The target is a DUF7662 domain-containing protein from Chloroflexota, possibly just one domain of it.

Target sequence: MMAGKYTPLENYLRDLPTTQREITLSFQQIEKILNSNLPSSAYEDRRWWDHEKEGNHVNGRSWTNAGWKIDEVNFKKEQVKLVRVG

The site is a largely helical surface bordered by loop and strand residues, with acidic, basic and aromatic side chains close together. The binder is an antibody Fv, numbered sequentially along each chain.

Starting design: VH: QVQLQQWGAGLLKPSETLSLTCAVYGGSFSGYYWSWIRQPPGKGLEWIGEINDDGSTTYNPSLKSRVTMSVDTSKNQFSLKVSSVTAADTAVYFCARVDYDTLNMDVWGKGTTVTVSS VL: QSVLTQPPSASGTPGQRVSISCSGSSSLIEGHAVWWYQQLPGTAPKLLIFIRRGEPSGVPDRFSGSKSGTSASLAISGLRSEDEADYYCAALETEIGVRVFGTGTKVTVL

Predicted complex (target, then binder):
Amino acid sequence: MMAGKYTPLENYLRDLPTTQREITLSFQQIEKILNSNLPSSAYEDRRWWDHEKEGNHVNGRSWTNAGWKIDEVNFKKEQVKLVRVG
Amino acid sequence: QVQLQQWGAGLLKPSETLSLTCAVYGGSFSGYYWSWIRQPPGKGLEWIGEINDDGSTTYNPSLKSRVTMSVDTSKNQFSLKVSSVTAADTAVYFCARVDYDTLNMDVWGKGTTVTVSS
Amino acid sequence: QSVLTQPPSASGTPGQRVSISCSGSSSLIEGHAVWWYQQLPGTAPKLLIFIRRGEPSGVPDRFSGSKSGTSASLAISGLRSEDEADYYCAALETEIGVRVFGTGTKVTVL
């Protein structure tokens, strides 16, 4: 199993209490979790957050593998809301 | 280095379908969006749309009803179709590579002149 | 619908500084990336510079960019005859991934 850039985000989301059904993270909080910068497209392009459906994009796989999906992205506040699937 | 070569029919009659193809040489097809841009004579650039290597597309809303883009990953090619052309579709058409992370259009084709006659 | 407006022309003599403005809505420019493309006569456009949050990136020696509010600017220092070209700003409508090019500015070296 290869550790990827987004593995820390996947682990963070997996470790959240199962009773927690939603979380809002700032892009900067995500960068802190990753210990790495998000790419420019994460700040500029909704498609970067929507790639979870394609299965080949490691960013989207990080939250979908953890049982979460993107609910809302607020580019003005630089925040993303995730909701638990199931 | 990465190069884009483009081709397609250059002279069309009104109501026909414009069909252009762009091939990618010297680089990876994955990790990029692939874009089409046009420029009418003496006018500015108009973005037409772009396609991911998985086939998902984003189109200029003003053209969306007439535009279809596709990829052929086995040939490292992507294509544009514009249906129901009129004189307003006369332009030089460019293909371009868009980097996923920067969103830069960093490699461009040389352009294909398309003329719609009456 | 979304528009990036540029002056249609700008000019200067060799060695001068020329600036080109790019105006748009806050949804296109404020807090968002702005690109500048150069199109030499008879050629395809070429990326010059990329600016996000007011900080330039990929800046060529004599070309610089800035952003403030709903406006962006490209400056050409030490103008040379080879800078005679059309210049386009560009932005992304973040929510739908739609690209917008500016109206274009023809730079003439006198």
């Amino acid at each position: 199993m290869m550790a990827g850039k987004y593995t820390p985000l996947e682990n963070y989301l997996r470790d959240l209490p199962t009773t927690q059904r939603e979380i809002t993270l700032s892009f900067q909080q995500i960068e802190k979790i990753l210990n790495s910068n998000l790419p420019s497209s994460a700040y500029e392009d909704r498609r970067w957050w929507d790639h979870e459906k394609e299965g080949n994009h490691v960013n989207g796989r990080s939250w979908t593998n953890a049982g979460w999906k993107i609910d809302e992205v607020n580019f003005k506040k630089e925040q993303v809301k995730l909701v638990r699937v199931g | 280095q990465v190069q884009l070569q483009q081709w397609g029919a250059g002279l069309l009659k009104p109501s026909e379908t414009l069909s252009l193809t762009c091939a990618v040489y010297g680089g990876s097809f994955s990790g990029y969006y692939w874009s089409w841009i046009r420029q009418p004579p003496g006018k500015g650039l108009e973005w037409i749309g772009e396609i991911n290597d998985d086939g998902s597309t984003t189109y200029n809303p003003s053209l969306k009803s007439r535009v279809t883009m596709s990829v052929d990953t086995s040939k490292n090619q992507f294509s544009l179709k514009v249906s129901s052309v009129t004189a307003a579709d006369t332009a030089v058409y460019f293909c371009a590579r868009v980097d996923y992370d920067t969103l830069n259009m960093d490699v461009w084709g040389k352009g294909t002149t398309v003329t719609v006659s009456s | 619908q979304s528009v990036l407006t540029q002056p249609p022309s700008a000019s200067g003599t060799p060695g001068q500084r020329v600036s080109i403005s790019c105006s748009g809505s806050s949804s296109l420019i404020e807090g968002h990336a702005v690109w500048w493309y150069q199109q030499l006569p008879g050629t395809a456009p070429k990326l010059l510079i990329f600016i996000r949050r007011g900080e330039p990136s990929g800046v060529p020696d004599r070309f610089s960019g800035s952003k403030s509010g709903t406006s962006a600017s490209l400056a050409i220092s030490g103008l040379r005859s080879e800078d005679e070209a059309d210049y386009y700003c560009a932005a992304l409508e973040t929510e739908i991934g739609v690209r917008v090019f500016g109206t274009g500015t023809k730079v003439t070296v006198l």

All structures and outcomes here are computed, so read every binding effect as a prediction rather than a measurement.

In trial 1, heavy-chain D101->A makes predicted binding weaker than the start. This CDR-H3 aspartate rests against target P39 and makes backbone-to-backbone hydrogen bonds with S40 and S41, whereas alanine cannot be placed reliably. Those serines begin a helix, where negative charge is often favorable, so the acid may help seat the loop.

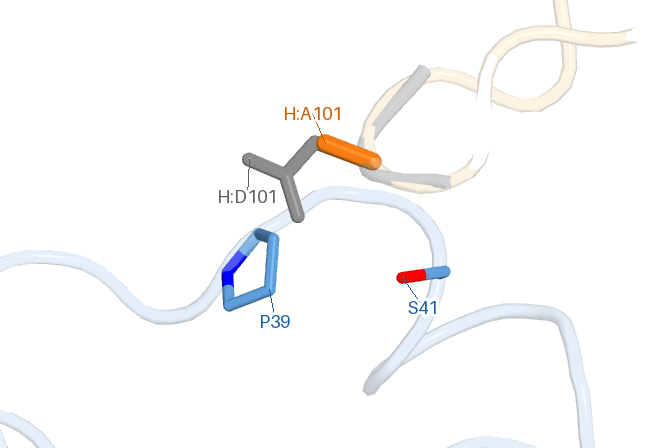
Heavy-chain D101->A near target P39 and S41, with the old side chain gray, the new one orange and target residues blue. Throughout, dashed lines are the polar contacts of just the one model drawn; the discussion ignores those that don't recur across predictions.

Trial 2, light-chain R53->K, ties with the start, which remains the incumbent. Lysine preserves the salt bridge from CDR-L2 to target E78 but gives up arginine's packing against Y43, apparently at little cost.

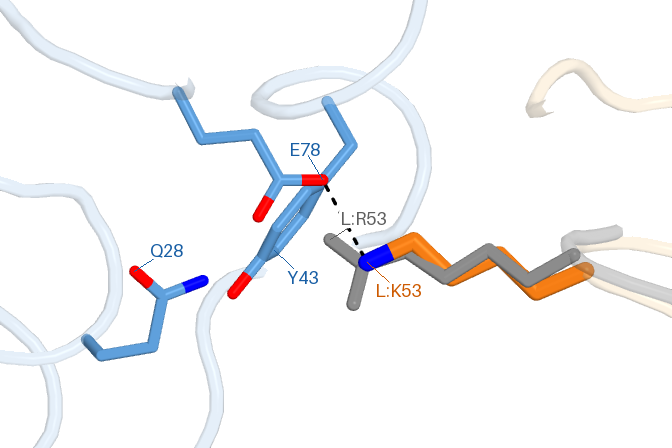
Light-chain R53->K with target Q28, Y43 and E78.

Trial 3, light-chain T94->S, is superior by the score and becomes the incumbent. In CDR-L3, serine keeps the hydrogen bonds to the backbone of target E44 and R46 and the contact with F75, losing only the packing against E44. Elsewhere, heavy-chain S30 and Y100 gain hydrogen bonds to target N56 and H57, respectively. Removing the methyl group may let the Fv settle differently.

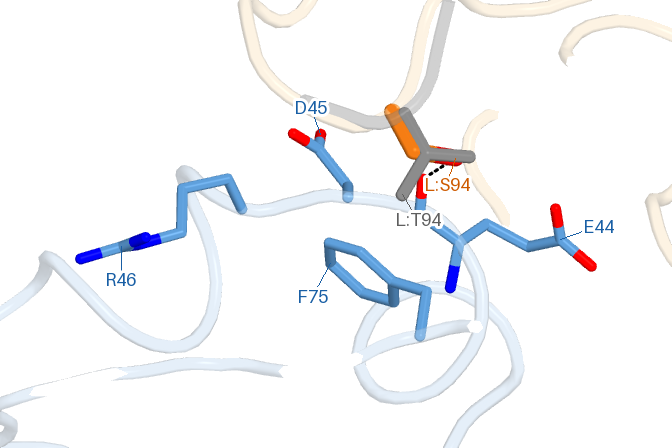
Light-chain T94->S beside target E44, D45, R46 and F75.

With light-chain H32->R/E95->D in trial 4, predicted binding is about the same, and neither change is kept. In CDR-L1, arginine replaces histidine's hydrogen bond to target E44 with a salt bridge and also reaches F75 and the Y43 backbone. In CDR-L3, the shorter aspartate only grazes target F75, where glutamate packs. The effects may cancel, or both may be small.

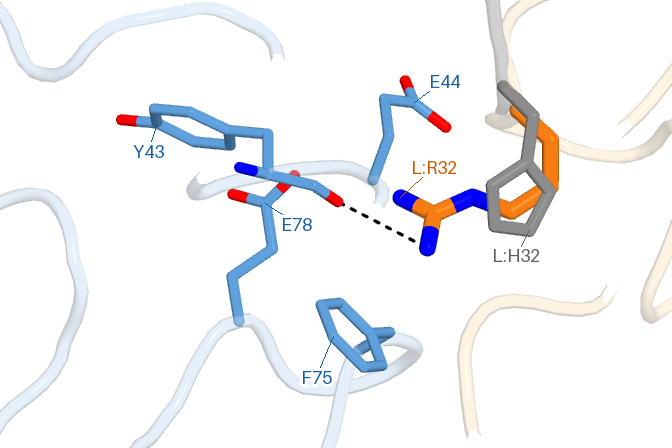
Light-chain H32->R with target Y43, E44, F75 and E78.

Light-chain G97->D, in trial 5, makes predicted binding far weaker. The CDR-L3 glycine lies just within reach of target D45 and R47, while aspartate has no dependable modeled position. Forcing a carboxylate next to target D45 is a plausible cause.

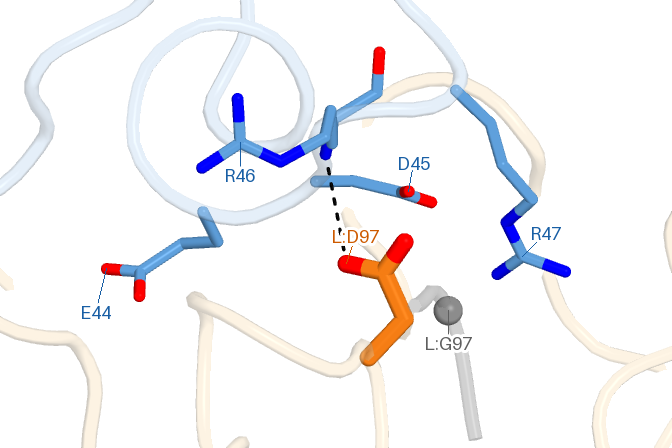
Light-chain G97->D near target E44, D45, R46 and R47.

Trial 6, heavy-chain D101->F/light-chain L92->V, is far inferior by the score. In the incumbent, the aspartate engages target P39 through S41 and the CDR-L3 leucine leans on target D45. Neither replacement is placed with confidence. Losing the acid may matter, as in trial 1, but so may shortening the leucine.

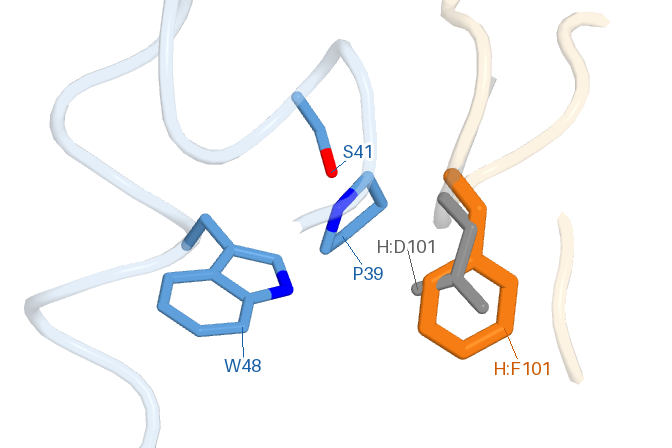
Heavy-chain D101->F beside target P39, S41 and W48.

In trial 7, light-chain G97->S gives stronger predicted binding and is carried forward. Where glycine offers almost no contact, serine hydrogen-bonds to target D45 and the R47 backbone and packs against R47, although heavy-chain S30 loses its bond to target N56. Set beside trial 5, this suggests room for a small, neutral donor that can partner the target's acid.

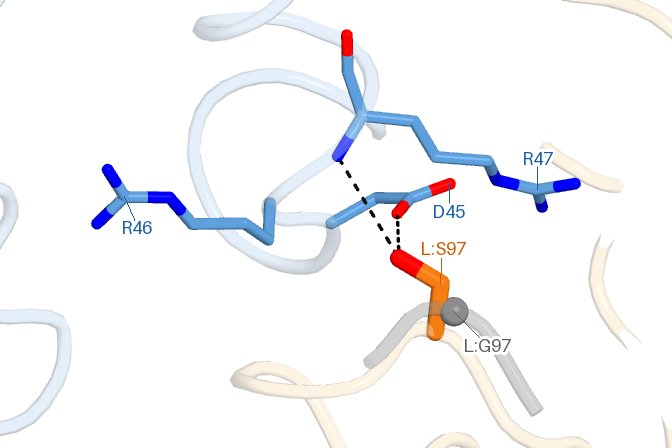
Light-chain G97->S near target D45, R46 and R47.

Trial 8, heavy-chain D54->N/D101->E, is superior by the score, and both changes join the incumbent. In CDR-H2, asparagine hydrogen-bonds to the backbone of target E54, where aspartate has no stable contact. Glutamate at heavy-chain 101 keeps the existing contacts with target P39 through S41. Heavy-chain Y33 also gains packing and a hydrogen bond with target E54, and light-chain E95 gains a backbone hydrogen bond to target R46. Removing a negative charge near target E54 could explain the gain, but neither change is tested alone.

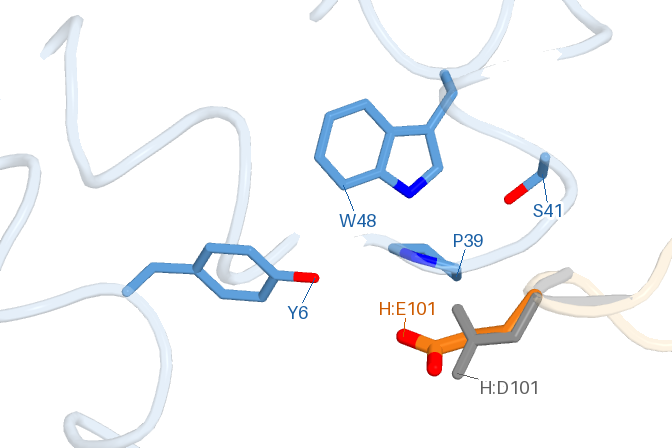
Heavy-chain D101->E with target Y6, P39, S41 and W48.

For heavy-chain Y100->S/light-chain L92->K, trial 9, predicted binding is weaker. Serine retains the backbone hydrogen bond to target S41 but loses the ring's packing against W48 and H57. Lysine adds a salt bridge to target D45, yet loses leucine's contact with E44 and brings positive charge near R47. Lost packing, repulsion or both could outweigh the new bridge.

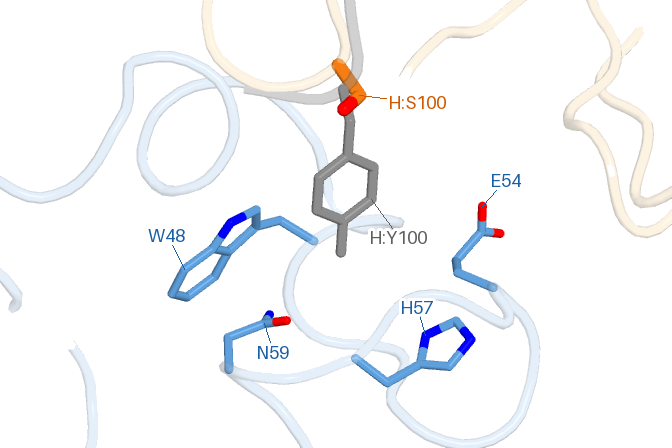
Heavy-chain Y100->S among target W48, E54, H57 and N59.

Trial 10, light-chain R52->K/E95->Y, is level by the score, so the incumbent stays. The CDR-L2 arginine only skims the target, and lysine finds no lasting contact. Tyrosine gives up glutamate's salt bridge and backbone hydrogen bond to target R46, but still packs against F75 and bonds to its backbone, perhaps an even trade.

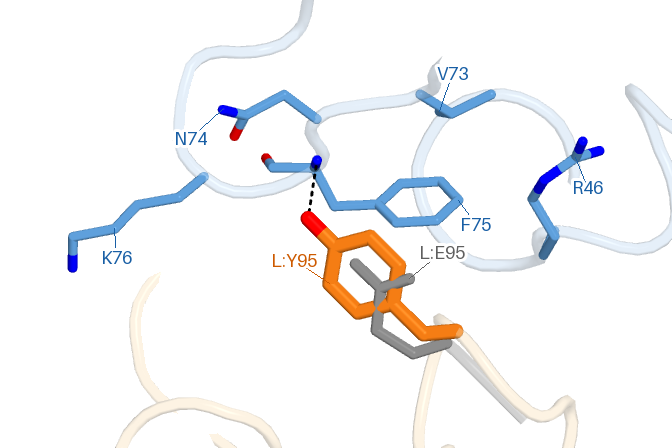
Light-chain E95->Y beside target R46, V73 and F75.

Heavy-chain Y33->D is inferior by the score in trial 11. The CDR-H1 tyrosine lies against target R47 and E54 and hydrogen-bonds to the latter, and aspartate maintains none of this. An acid might seem a natural partner for target R47, but this one is probably too short and may be repelled by E54.

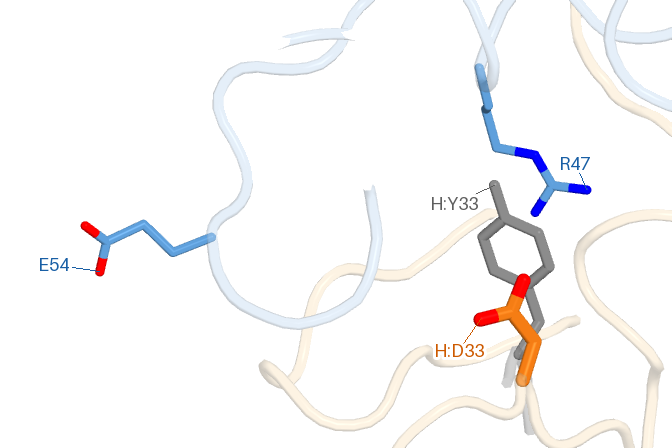
Heavy-chain Y33->D with target R47 and E54.

Trial 12 brings heavy-chain N54->K/E101->Y, and predicted binding is weaker. Lysine loses the hydrogen bond to the target E54 backbone, while tyrosine holds on to target P39 and S41 but drops the backbone bond with S40. Light-chain L92 also loses its packing with target E44, and light-chain E95 its bonds to target R46. That hints at a wider shift, which cannot be assigned to either change.

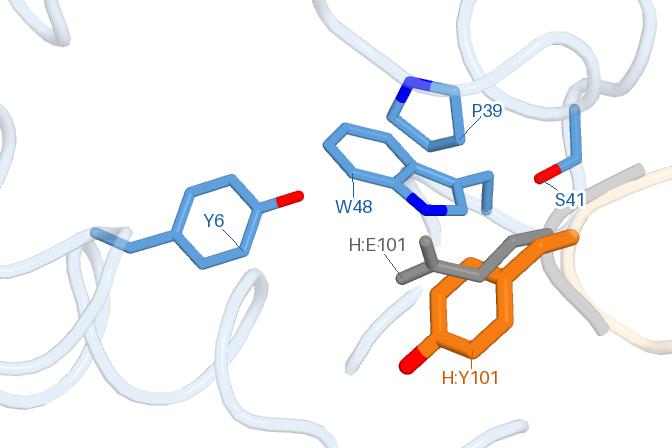
Heavy-chain E101->Y near target Y6, P39, S41 and W48.

In trial 13, light-chain R53->Q leaves predicted binding essentially unchanged and is not kept. Glutamine sustains neither the packing against target Y43 nor the salt bridge to E78. Exposed salt bridges often contribute little because water competes for both partners, which may apply here.

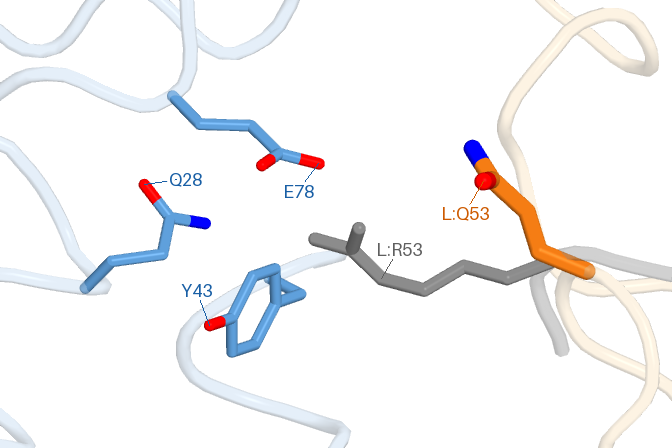
Light-chain R53->Q beside target Q28, Y43 and E78.

Light-chain H32->R/R52->T ties by the score in trial 14, leaving the incumbent in place. Arginine again trades histidine's hydrogen bond for a salt bridge to target E44 and a bond to the Y43 backbone. Threonine, like the arginine it replaces, hardly meets the target. The contacts do not explain why the added bonds bring no gain.

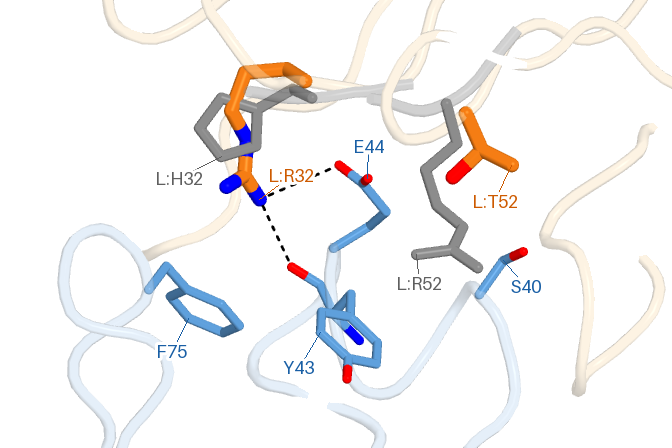
Light-chain H32->R/R52->T with target S40, Y43, E44 and F75.

Trial 15, heavy-chain E101->D/light-chain R53->N, gives comparable predicted binding and is not carried forward. Aspartate reproduces glutamate's contacts with target P39 through S41, asparagine lets go of target Y43 and E78, and heavy-chain Y100 loses its packing against target W48. Either acid therefore seems acceptable at heavy-chain 101.

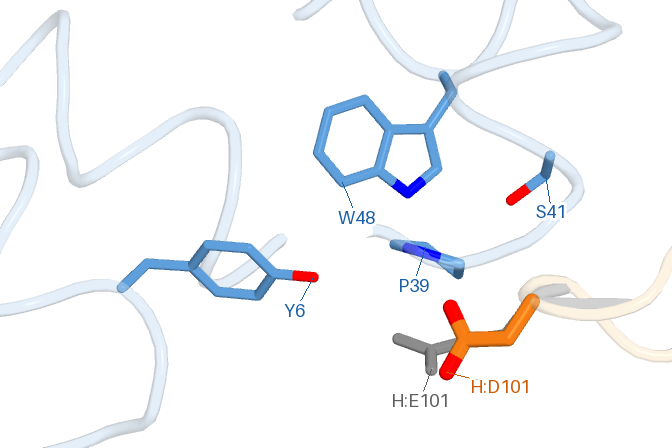
Heavy-chain E101->D beside target Y6, P39, S41 and W48.

In trial 16, light-chain R53->H is about equal by the score, and the incumbent holds. Histidine loses the contact with target Y43 and only brushes E78, again suggesting that arginine's contacts here are dispensable.

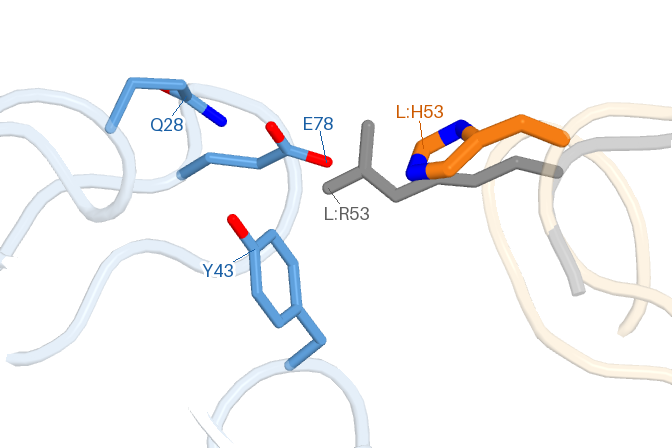
Light-chain R53->H near target Q28, Y43 and E78.

The best design overall is the one from trial 8, carrying heavy-chain D54->N/D101->E and light-chain T94->S/G97->S. Its predicted binding is far stronger than the start's, and its interface is modeled with moderate confidence.

Final design: VH: QVQLQQWGAGLLKPSETLSLTCAVYGGSFSGYYWSWIRQPPGKGLEWIGEINDNGSTTYNPSLKSRVTMSVDTSKNQFSLKVSSVTAADTAVYFCARVDYETLNMDVWGKGTTVTVSS VL: QSVLTQPPSASGTPGQRVSISCSGSSSLIEGHAVWWYQQLPGTAPKLLIFIRRGEPSGVPDRFSGSKSGTSASLAISGLRSEDEADYYCAALESEISVRVFGTGTKVTVL

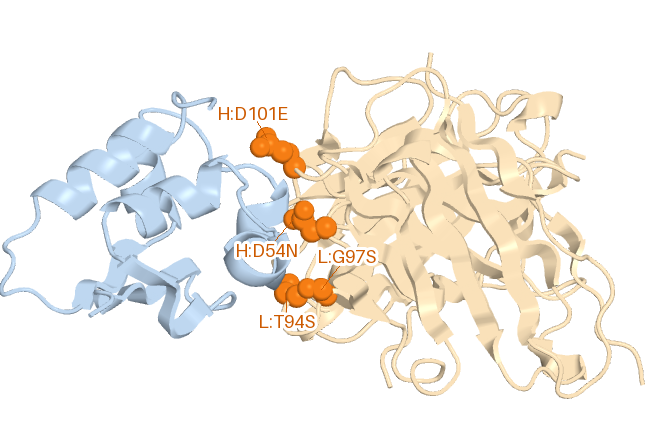
The whole final complex, with the target pale blue, the binder pale orange and side chains that differ from the start as orange spheres.

For this target, the predictions favor an acid at heavy-chain 101, by the helix start at target S40 and S41, and tyrosine at heavy-chain 33, against target R47 and E54. They also favor serines at light-chain 94 and 97, hydrogen-bonding along target E44 through R47. Paired changes give less direct support to heavy-chain N54 as a neutral hydrogen-bonding partner, and to heavy-chain Y100 and light-chain L92 for packing. Heavy-chain E50 forms a salt bridge with target R47 but is never varied, while light-chain 32, 52, 53 and 95 tolerate the replacements tried without improving.

The predictions argue most clearly against aspartate at light-chain 97 or heavy-chain 33 and alanine at heavy-chain 101. On paired evidence alone, they also discourage aromatics at heavy-chain 101, serine at heavy-chain 100, lysine at heavy-chain 54, and valine or lysine at light-chain 92.